# Nanobody edits at a strand-and-loop site on a Streptomyces NTF2 family protein

The site on this nuclear transport factor 2 (NTF2) family protein from Streptomyces posed a problem of mixed chemistry. Its strands and loops set aliphatic side chains among hydroxyl groups and charges of both signs, so a binder had to cover nonpolar surface while accommodating groups that are costly to remove from water.

Target sequence: MTITADSVRTLERTRIQAMLANDVTCLRTLISPQCSYVHTTGRLDTGESYLASLGDGLFRYEDLSVSDQSVTLQAATAVVVYRLSARIVIDAEPVVSESRCTAVWAERHDSIQVIAFQATPVKP

Starting nanobody sequence: QLQLVESGGGLVQAGGSMRLSCAASGTIIIDFMGWHRQAPGKQRELVAKIYAGNPLYDDSVKGRFTISRDNTKNTVYLQMNSLKVEDTAVYYCAAIVLNGSNYKYWGQGTQVTVSS

In silico complex, binder last:
Amino acid sequence: MTITADSVRTLERTRIQAMLANDVTCLRTLISPQCSYVHTTGRLDTGESYLASLGDGLFRYEDLSVSDQSVTLQAATAVVVYRLSARIVIDAEPVVSESRCTAVWAERHDSIQVIAFQATPVKP
Amino acid sequence: QLQLVESGGGLVQAGGSMRLSCAASGTIIIDFMGWHRQAPGKQRELVAKIYAGNPLYDDSVKGRFTISRDNTKNTVYLQMNSLKVEDTAVYYCAAIVLNGSNYKYWGQGTQVTVSS
């Protein structure tokens, strides 16, 4: 799959849906194991440790709403920026967050994966 | 190893105010900080917690208690106003670090006693 604005928008939609569905198998195809994954709290995961935490049930996404999405293409990469409104269950309790997010997608040998992700908390 | 140190408890008259503090040792990023309480003969229950600047309160304290966090000091605060006798409990600071280990940490607790 070649990176285009349309393909990356489809991949981001798929990633959001997989997060909501807790579909770790799908997410593993979309997120590099070596991805630098920075949470809205500043905590750094790798793609592998992020997916392990999700698969172990450390947290679960209840609702995700994406707005203000933009896509910038650069060679074999795409930078996606958007606002994320999230409702997340952690330690059996719901929390909410608002974030400005950046995801960097890159062409791999036979796939397109997120290689870097960062969320910055913002006011609602 | 994360250590939590509470301070600020004691005796207060009903209708009064009190502020609890809890400082976390070390430089580890803490995803959650919060307060639980345990009254005699009852189970420990959530009072308030804060995630990424977003507080959540138990219904029994909403509007009376305010949780806040100073990330530069790795410290969480609980401002308790309009205190009631039923707020009497041992208050425990809690922290959750969301990593592959799913560690939850507790302080030793501080007694809050509200007299009528």
């Amino acid at each position: 799959m070649t990176i285009t604005a349309d393909s990356v928008r489809t991949l981001e939609r798929t990633r959001i849906q997989a997060m909501l569905a807790n579909d770790v198998t799908c997410l593993r195809t979309l997120i590099s194991p070596q991805c630098s994954y920075v949470h809205t709290t500043g905590r750094l995961d790798t793609g592998e440790s992020y997916l392990a935490s999700l698969g172990d049930g450390l947290f679960r996404y209840e609702d995700l709403s994406v707005s203000d999405q933009s896509v910038t293409l650069q060679a074999a990469t795409a930078v996606v920026v958007y606002r994320l409104s999230a409702r997340i269950v952690i330690d059996a309790e719901p929390v909410v967050s608002e974030s400005r997010c950046t995801a960097v997608w890159a062409e791999r040998h036979d796939s397109i994966q997120v290689i870097a992700f960062q969320a910055t908390p913002v006011k609602p | 190893q994360l250590q939590l140190v509470e301070s600020g408890g004691g005796l207060v008259q009903a209708g009064g105010s009190m502020r609890l503090s809890c400082a976390a040792s070390g430089t580890i990023i803490i995803d959650f900080m919060g307060w639980h309480r345990q009254a005699p003969g009852k189970q420990r229950e959530l009072v308030a917690k804060i995630y990424a600047g977003n507080p959540l309160y138990d219904d029994s304290v909403k509007g009376r208690f305010t949780i806040s966090r100073d990330n530069t000091k790795n410290t969480v605060y609980l401002q308790m106003n309009s205190l009631k006798v039923e707020d009497t409990a041992v208050y425990y600071c809690a922290a959750i670090v969301l990593n592959g280990s799913n560690y939850k940490y507790w302080g030793q607790g501080t007694q809050v006693t509200v007299s009528s």

All structures and binding changes described here were predicted computationally, not observed. Residues are numbered sequentially along each chain rather than by an antibody scheme. Every edit was to the binder, and each variant was made from, and compared with, the best design so far.

## I28L+I29F+N54R+K104R

The predicted verdict on I28L+I29F+N54R+K104R was a loss. In the starting binder, I29 lay against target R43, N54 hydrogen-bonded to the backbone of target V96, and K104 formed a salt bridge with target D91, while I28 had no stable partner. The variant could not be placed reliably on the target, and no single edit could be blamed.

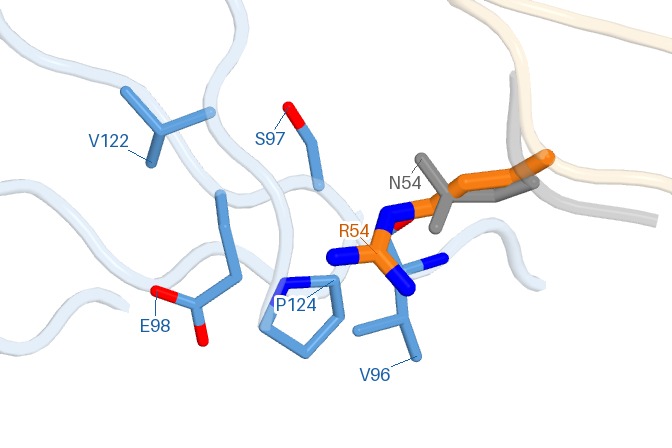
N54R is shown near target V96, S97 and E98, with the old side chain gray, the new one orange and target residues blue. Throughout, dashed lines are the polar contacts of just the one model drawn; the description keeps to bonds found in a majority of the models.

## A52G in the starting design

Predicted affinity decreased following A52G. Binder A52, in CDR2, only grazed target T40 and T41, and the variant had no dependable bound model, so contacts did not explain the result. Glycine may have made the loop more flexible and costlier to order.

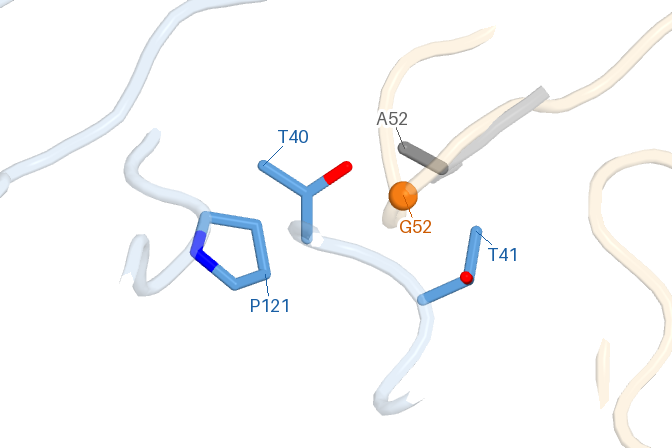
A52G is shown with target T40, T41 and P121.

## D31I+K49A+Y51N+N54E

D31I+K49A+Y51N+N54E was expected to weaken binding. It removed the binder's D31 carboxylate, which engaged target T41 and R43, and its Y51 ring, which spanned target T40, T41, I90, V95 and S97. The residues facing target E93 and V96 changed too. The resulting geometry was uncertain, and the effects could not be separated.

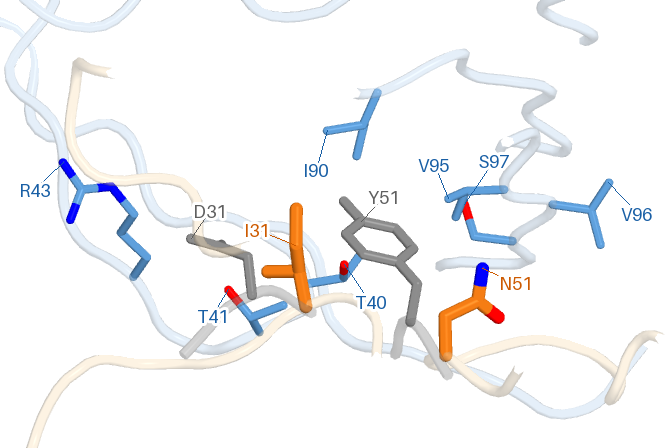
Y51N and D31I are shown with target T40, T41, R43, I90 and V95.

## K104S

K104S was a probable impairment in the model. Binder K104, in CDR3, had paired with target D91, and serine is short and uncharged. Loss of that salt bridge was the likely cause, although no trustworthy complex was available to confirm it.

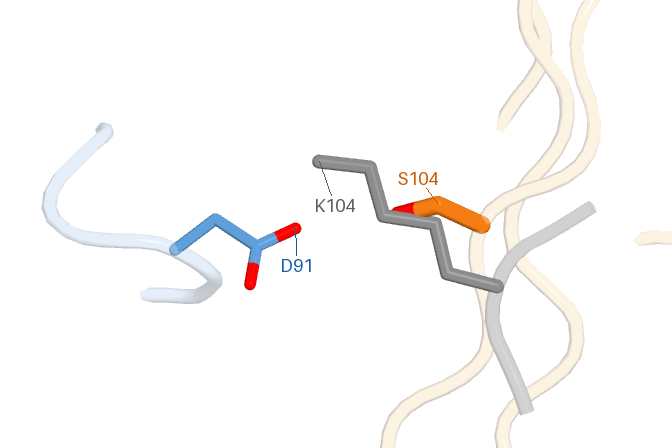
K104S is shown with target D91.

## Y51F

The computed verdict on Y51F was a loss. Binder Y51, in CDR2, lay across both the aliphatic I90 and V95 and the hydroxyl-bearing T40, T41 and S97 of the target. Phenylalanine kept the ring but gave no settled binding mode, suggesting that the tyrosine hydroxyl suited this partly polar patch, though no specific hydrogen bond was identified.

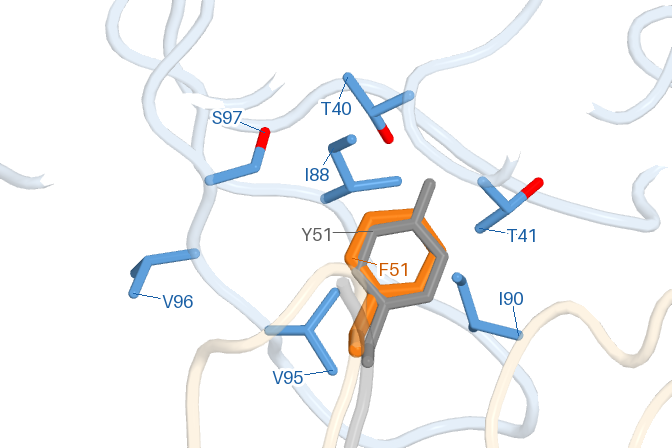
Y51F is shown with target T40, T41, I90, V95 and S97.

## I28L+L56Y+N102L+K104R

Predicted affinity increased greatly following I28L+L56Y+N102L+K104R, and all four edits were carried forward. In CDR2, L56 had rested on target P94, whereas Y56 lay against target V95 and V96 and hydrogen-bonded to the V96 backbone. In CDR3, N102 had contacted target L58, whereas L102 met target D91, with which R104 preserved the salt bridge.

Binder L28 remained without a steady partner, and I29 gained contact with target G42. Tyrosine plausibly suited an exposed strand by offering both a broad surface and a hydrogen-bond donor, but no edit could be credited individually.

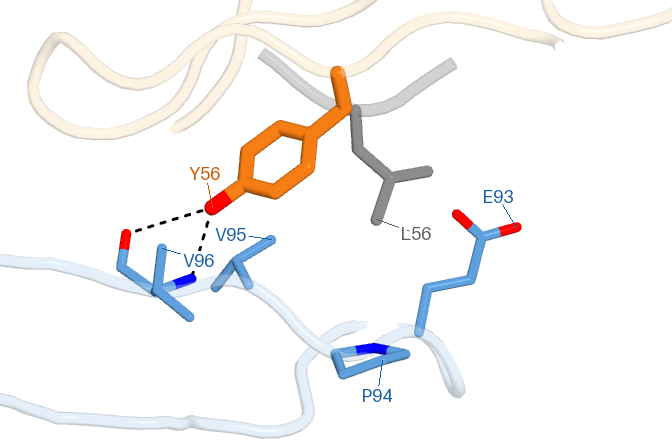
L56Y is shown with target E93, P94, V95 and V96.

## A52G in the I28L+L56Y+N102L+K104R background

Here A52G was expected to weaken binding severely. Both alanine and glycine made only glancing contact around target T40 and P121, but their neighbors shifted. Binder N54 lost its hydrogen bond to the target V96 backbone, Y56 left target V95, and I29 left target G42, although other contacts formed with target V95 and S97. Both glycine variants suggested that alanine supported the shape of CDR2.

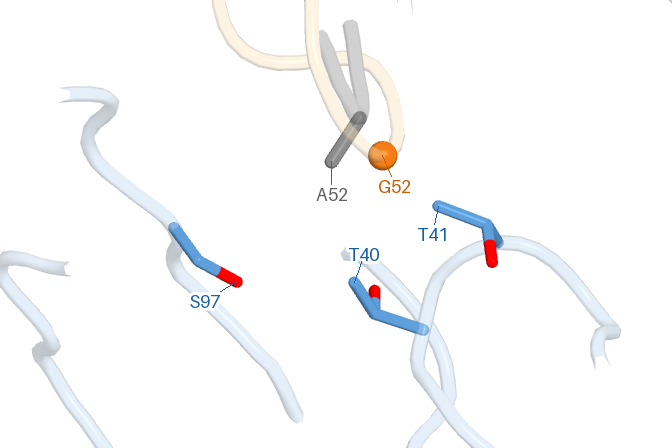
A52G is shown with target T40, T41 and S97.

## Y51E

Y51E was modelled as a probable large impairment. The tyrosine had covered target T40, T41, I90 and V95, and the glutamate variant could not be positioned with confidence. Losing the ring and bringing a charge toward aliphatic side chains were both plausible penalties.

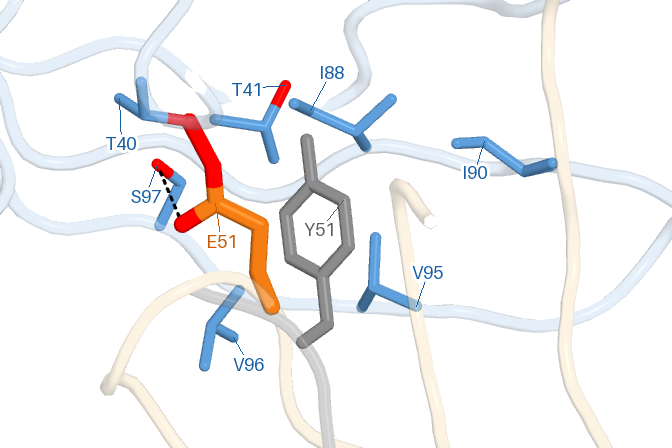
Y51E is shown with target T40, T41, I88, I90 and V95.

## K49V

The predicted verdict on K49V was a gain, and the edit was kept. Binder K49, in CDR2, had by now formed a salt bridge with target E93, whereas valine merely brushed target E93, P94 and V95. Binder framework residue H36 gained a hydrogen bond to target E93, and Y51 added contacts with target I88 and S97.

In exchange, binder I29 lost contact with target G42 and R43, and D31 lost its hydrogen bond to target T41. The shorter side chain may have let the binder settle differently while leaving target E93 with a polar partner.

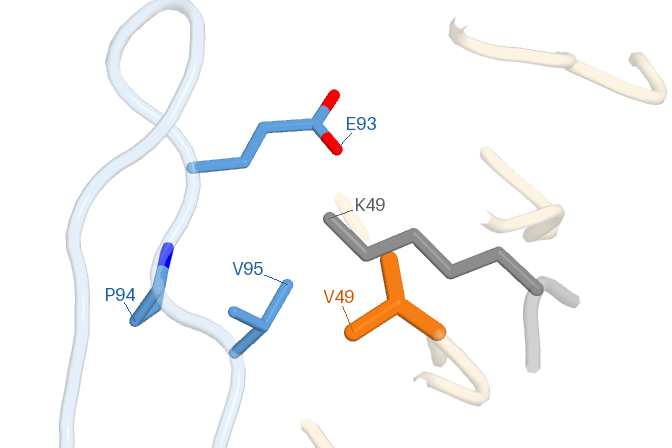
K49V is shown with target E93, P94 and V95.

## F32V

Computed affinity increased following F32V, which was also carried forward. In CDR1, F32 had contacted target I90 and V95, and valine retained only V95. However, binder I96 now reached target I90, and I29 returned to target R43. The smaller residue may have given its neighbors room to pack.

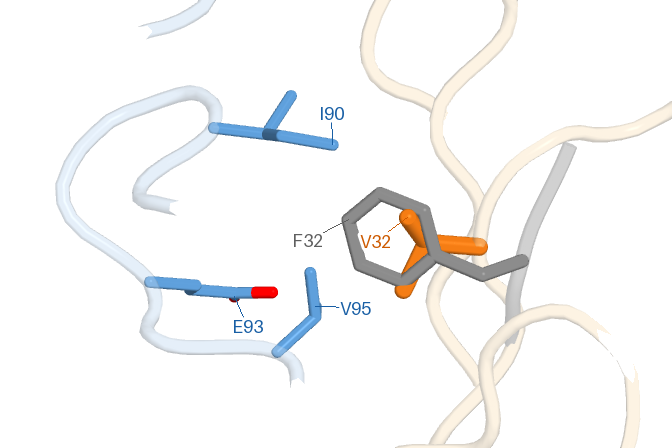
F32V is shown with target I90, E93 and V95.

## V32F+Y56L+L102N+R104K

V32F+Y56L+L102N+R104K was expected to leave binding about unchanged, and these reversions were not adopted. Binder F32 added target I90 and E93 to the V95 contact. L56 covered target P94, V95 and V96, where Y56 had by this stage retained only P94. N102 lost the leucine's contact with target D91, while K104 kept a salt bridge to target E93 and met D91 through its backbone instead.

Gains and losses here and elsewhere may have cancelled. The earlier improvements evidently did not make these four replacements indispensable as a set.

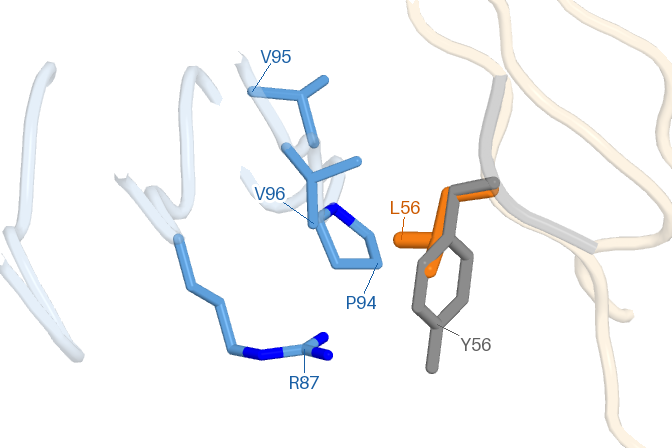
Y56L is shown with target R87, P94, V95 and V96.

## D31W+Y51I+L98I+S101Y

D31W+Y51I+L98I+S101Y was predicted to be a severe impairment. It removed the binder's salt bridge to target R43 and the broad packing of Y51. It also reshaped L98, which lay on target R43 and I90, and enlarged S101, which skimmed target L58. No credible complex emerged. The result agreed with earlier Y51 replacements without isolating that edit.

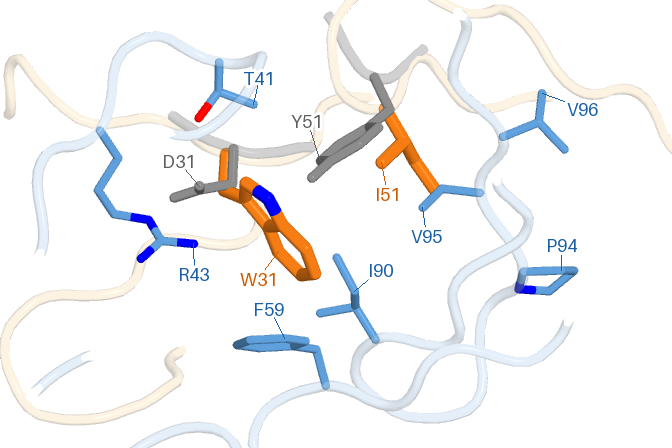
Y51I and D31W are shown near target T41, R43, I90 and V95, with the variant laid onto the earlier design's pose.

## N54S

The computed verdict on N54S was neutral, and N54 was retained. Asparagine had contacted target V96 and S97. Serine kept the V96 contact, while binder Y51 gained one with target I90. Either small polar residue appeared adequate beside this strand.

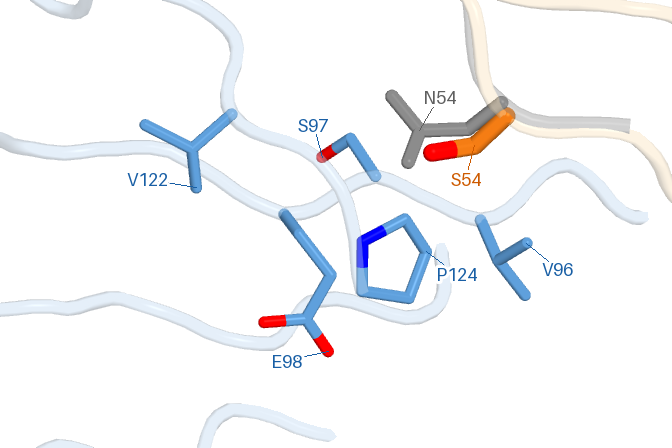
N54S is shown with target V96, S97 and E98.

## D31Y

Predicted affinity decreased sharply following D31Y. Binder D31, in CDR1, had formed a salt bridge with target R43 and was again hydrogen-bonded to target T41. Tyrosine replaced these interactions with packing on target T41 and I90. Among other shifts, binder I29, Y51 and L98 lost contact with target R43, I88 and I90, respectively. Aromatic surface apparently could not substitute for a compact carboxylate beside the arginine.

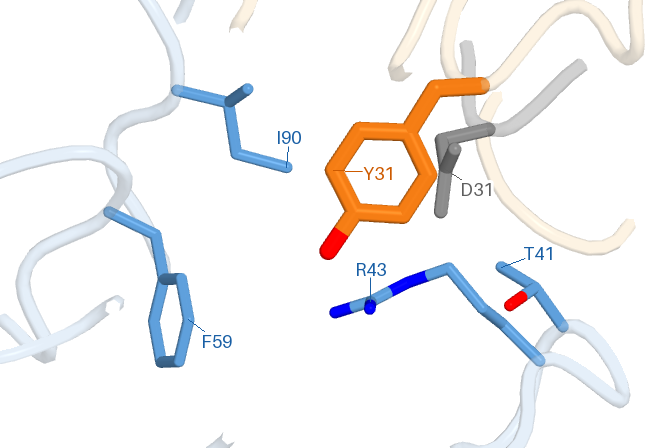
D31Y is shown with target T41, R43, F59 and I90.

## Y56I

Y56I probably made little difference to modelled binding and was not kept. Tyrosine had rested on target P94, whereas isoleucine also reached target V95 and V96. The wider contact brought no evident benefit, suggesting that this position accepted different sizeable side chains with nonpolar surface.

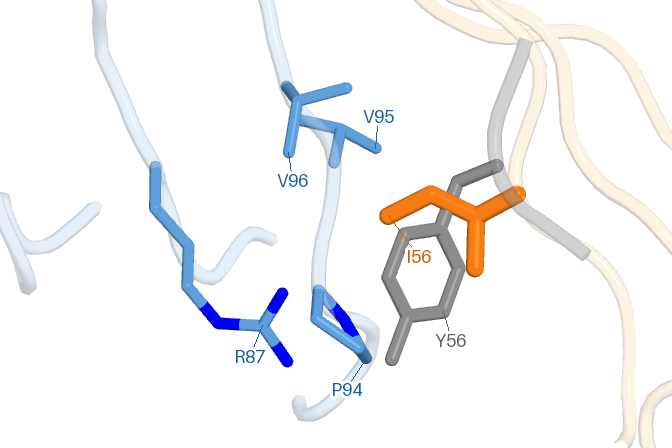
Y56I is shown with target R87, P94, V95 and V96.

## Y51N+N54R+I96T+G100R

The predicted verdict on Y51N+N54R+I96T+G100R was a large loss. The binder gave up the Y51 ring and made position 96, which had contacted target I90, more polar. Arginines replaced N54, beside target V96 and S97, and G100, at the edge of target L58. Reduced nonpolar packing and added bulk were possible causes, but the bound arrangement was too uncertain to distinguish them.

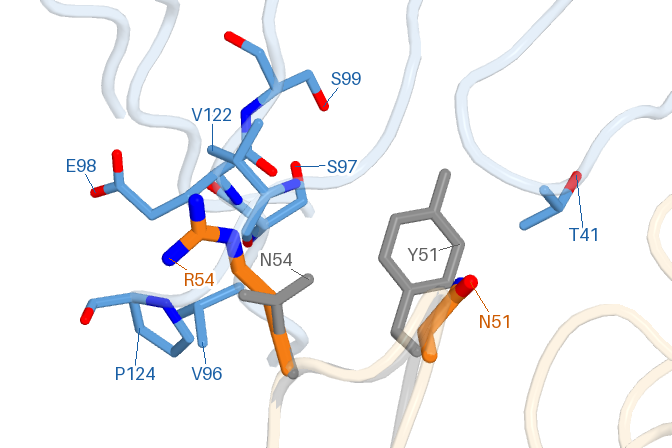
Y51N and N54R are shown near target T41, V96, S97 and E98, with the variant superposed on the earlier design's pose.

## I28L+F32V+K49V+L56Y+N102L+K104R

The best design overall was the one obtained with F32V, which carried these six edits. It was predicted to bind far better than the starting nanobody, and its interface was modelled with confidence.

Final sequence: QLQLVESGGGLVQAGGSMRLSCAASGTLIIDVMGWHRQAPGKQRELVAVIYAGNPYYDDSVKGRFTISRDNTKNTVYLQMNSLKVEDTAVYYCAAIVLNGSLYRYWGQGTQVTVSS

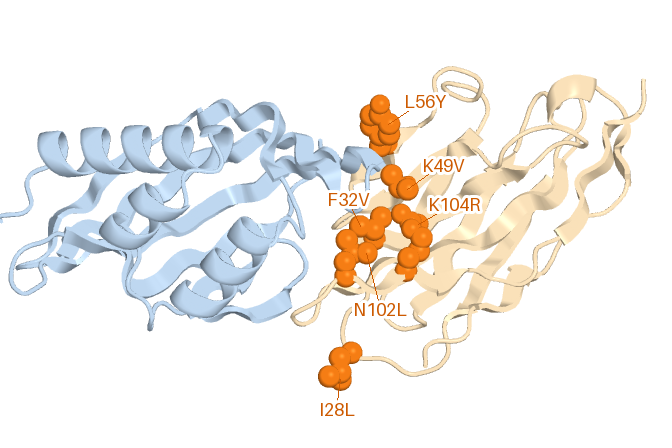
The final complex is shown with the target pale blue, the binder pale orange and the side chains that differ from the start as orange spheres.

The predictions most clearly favored tyrosine at binder position 51, across target T40, T41, I88, V95 and S97, and aspartate at 31, facing target T41 and R43. They also favored alanine over glycine at 52, and a positive side chain at 104 near target D91 and E93. Binder I29, I96 and L98 supplied packing around target R43 and I90, although none was edited alone.

Compact valines were preferred to the larger starting residues at binder positions 32 and 49, with H36 available to partner target E93. Positions along the target's P94 to S97 strand were more permissive, accepting asparagine or serine at 54 and tyrosine or isoleucine at 56. The changes to avoid, according to the predictions, were replacing Y51 even with phenylalanine, trading D31 for a bulky uncharged residue, introducing glycine at 52 and removing the charge at 104.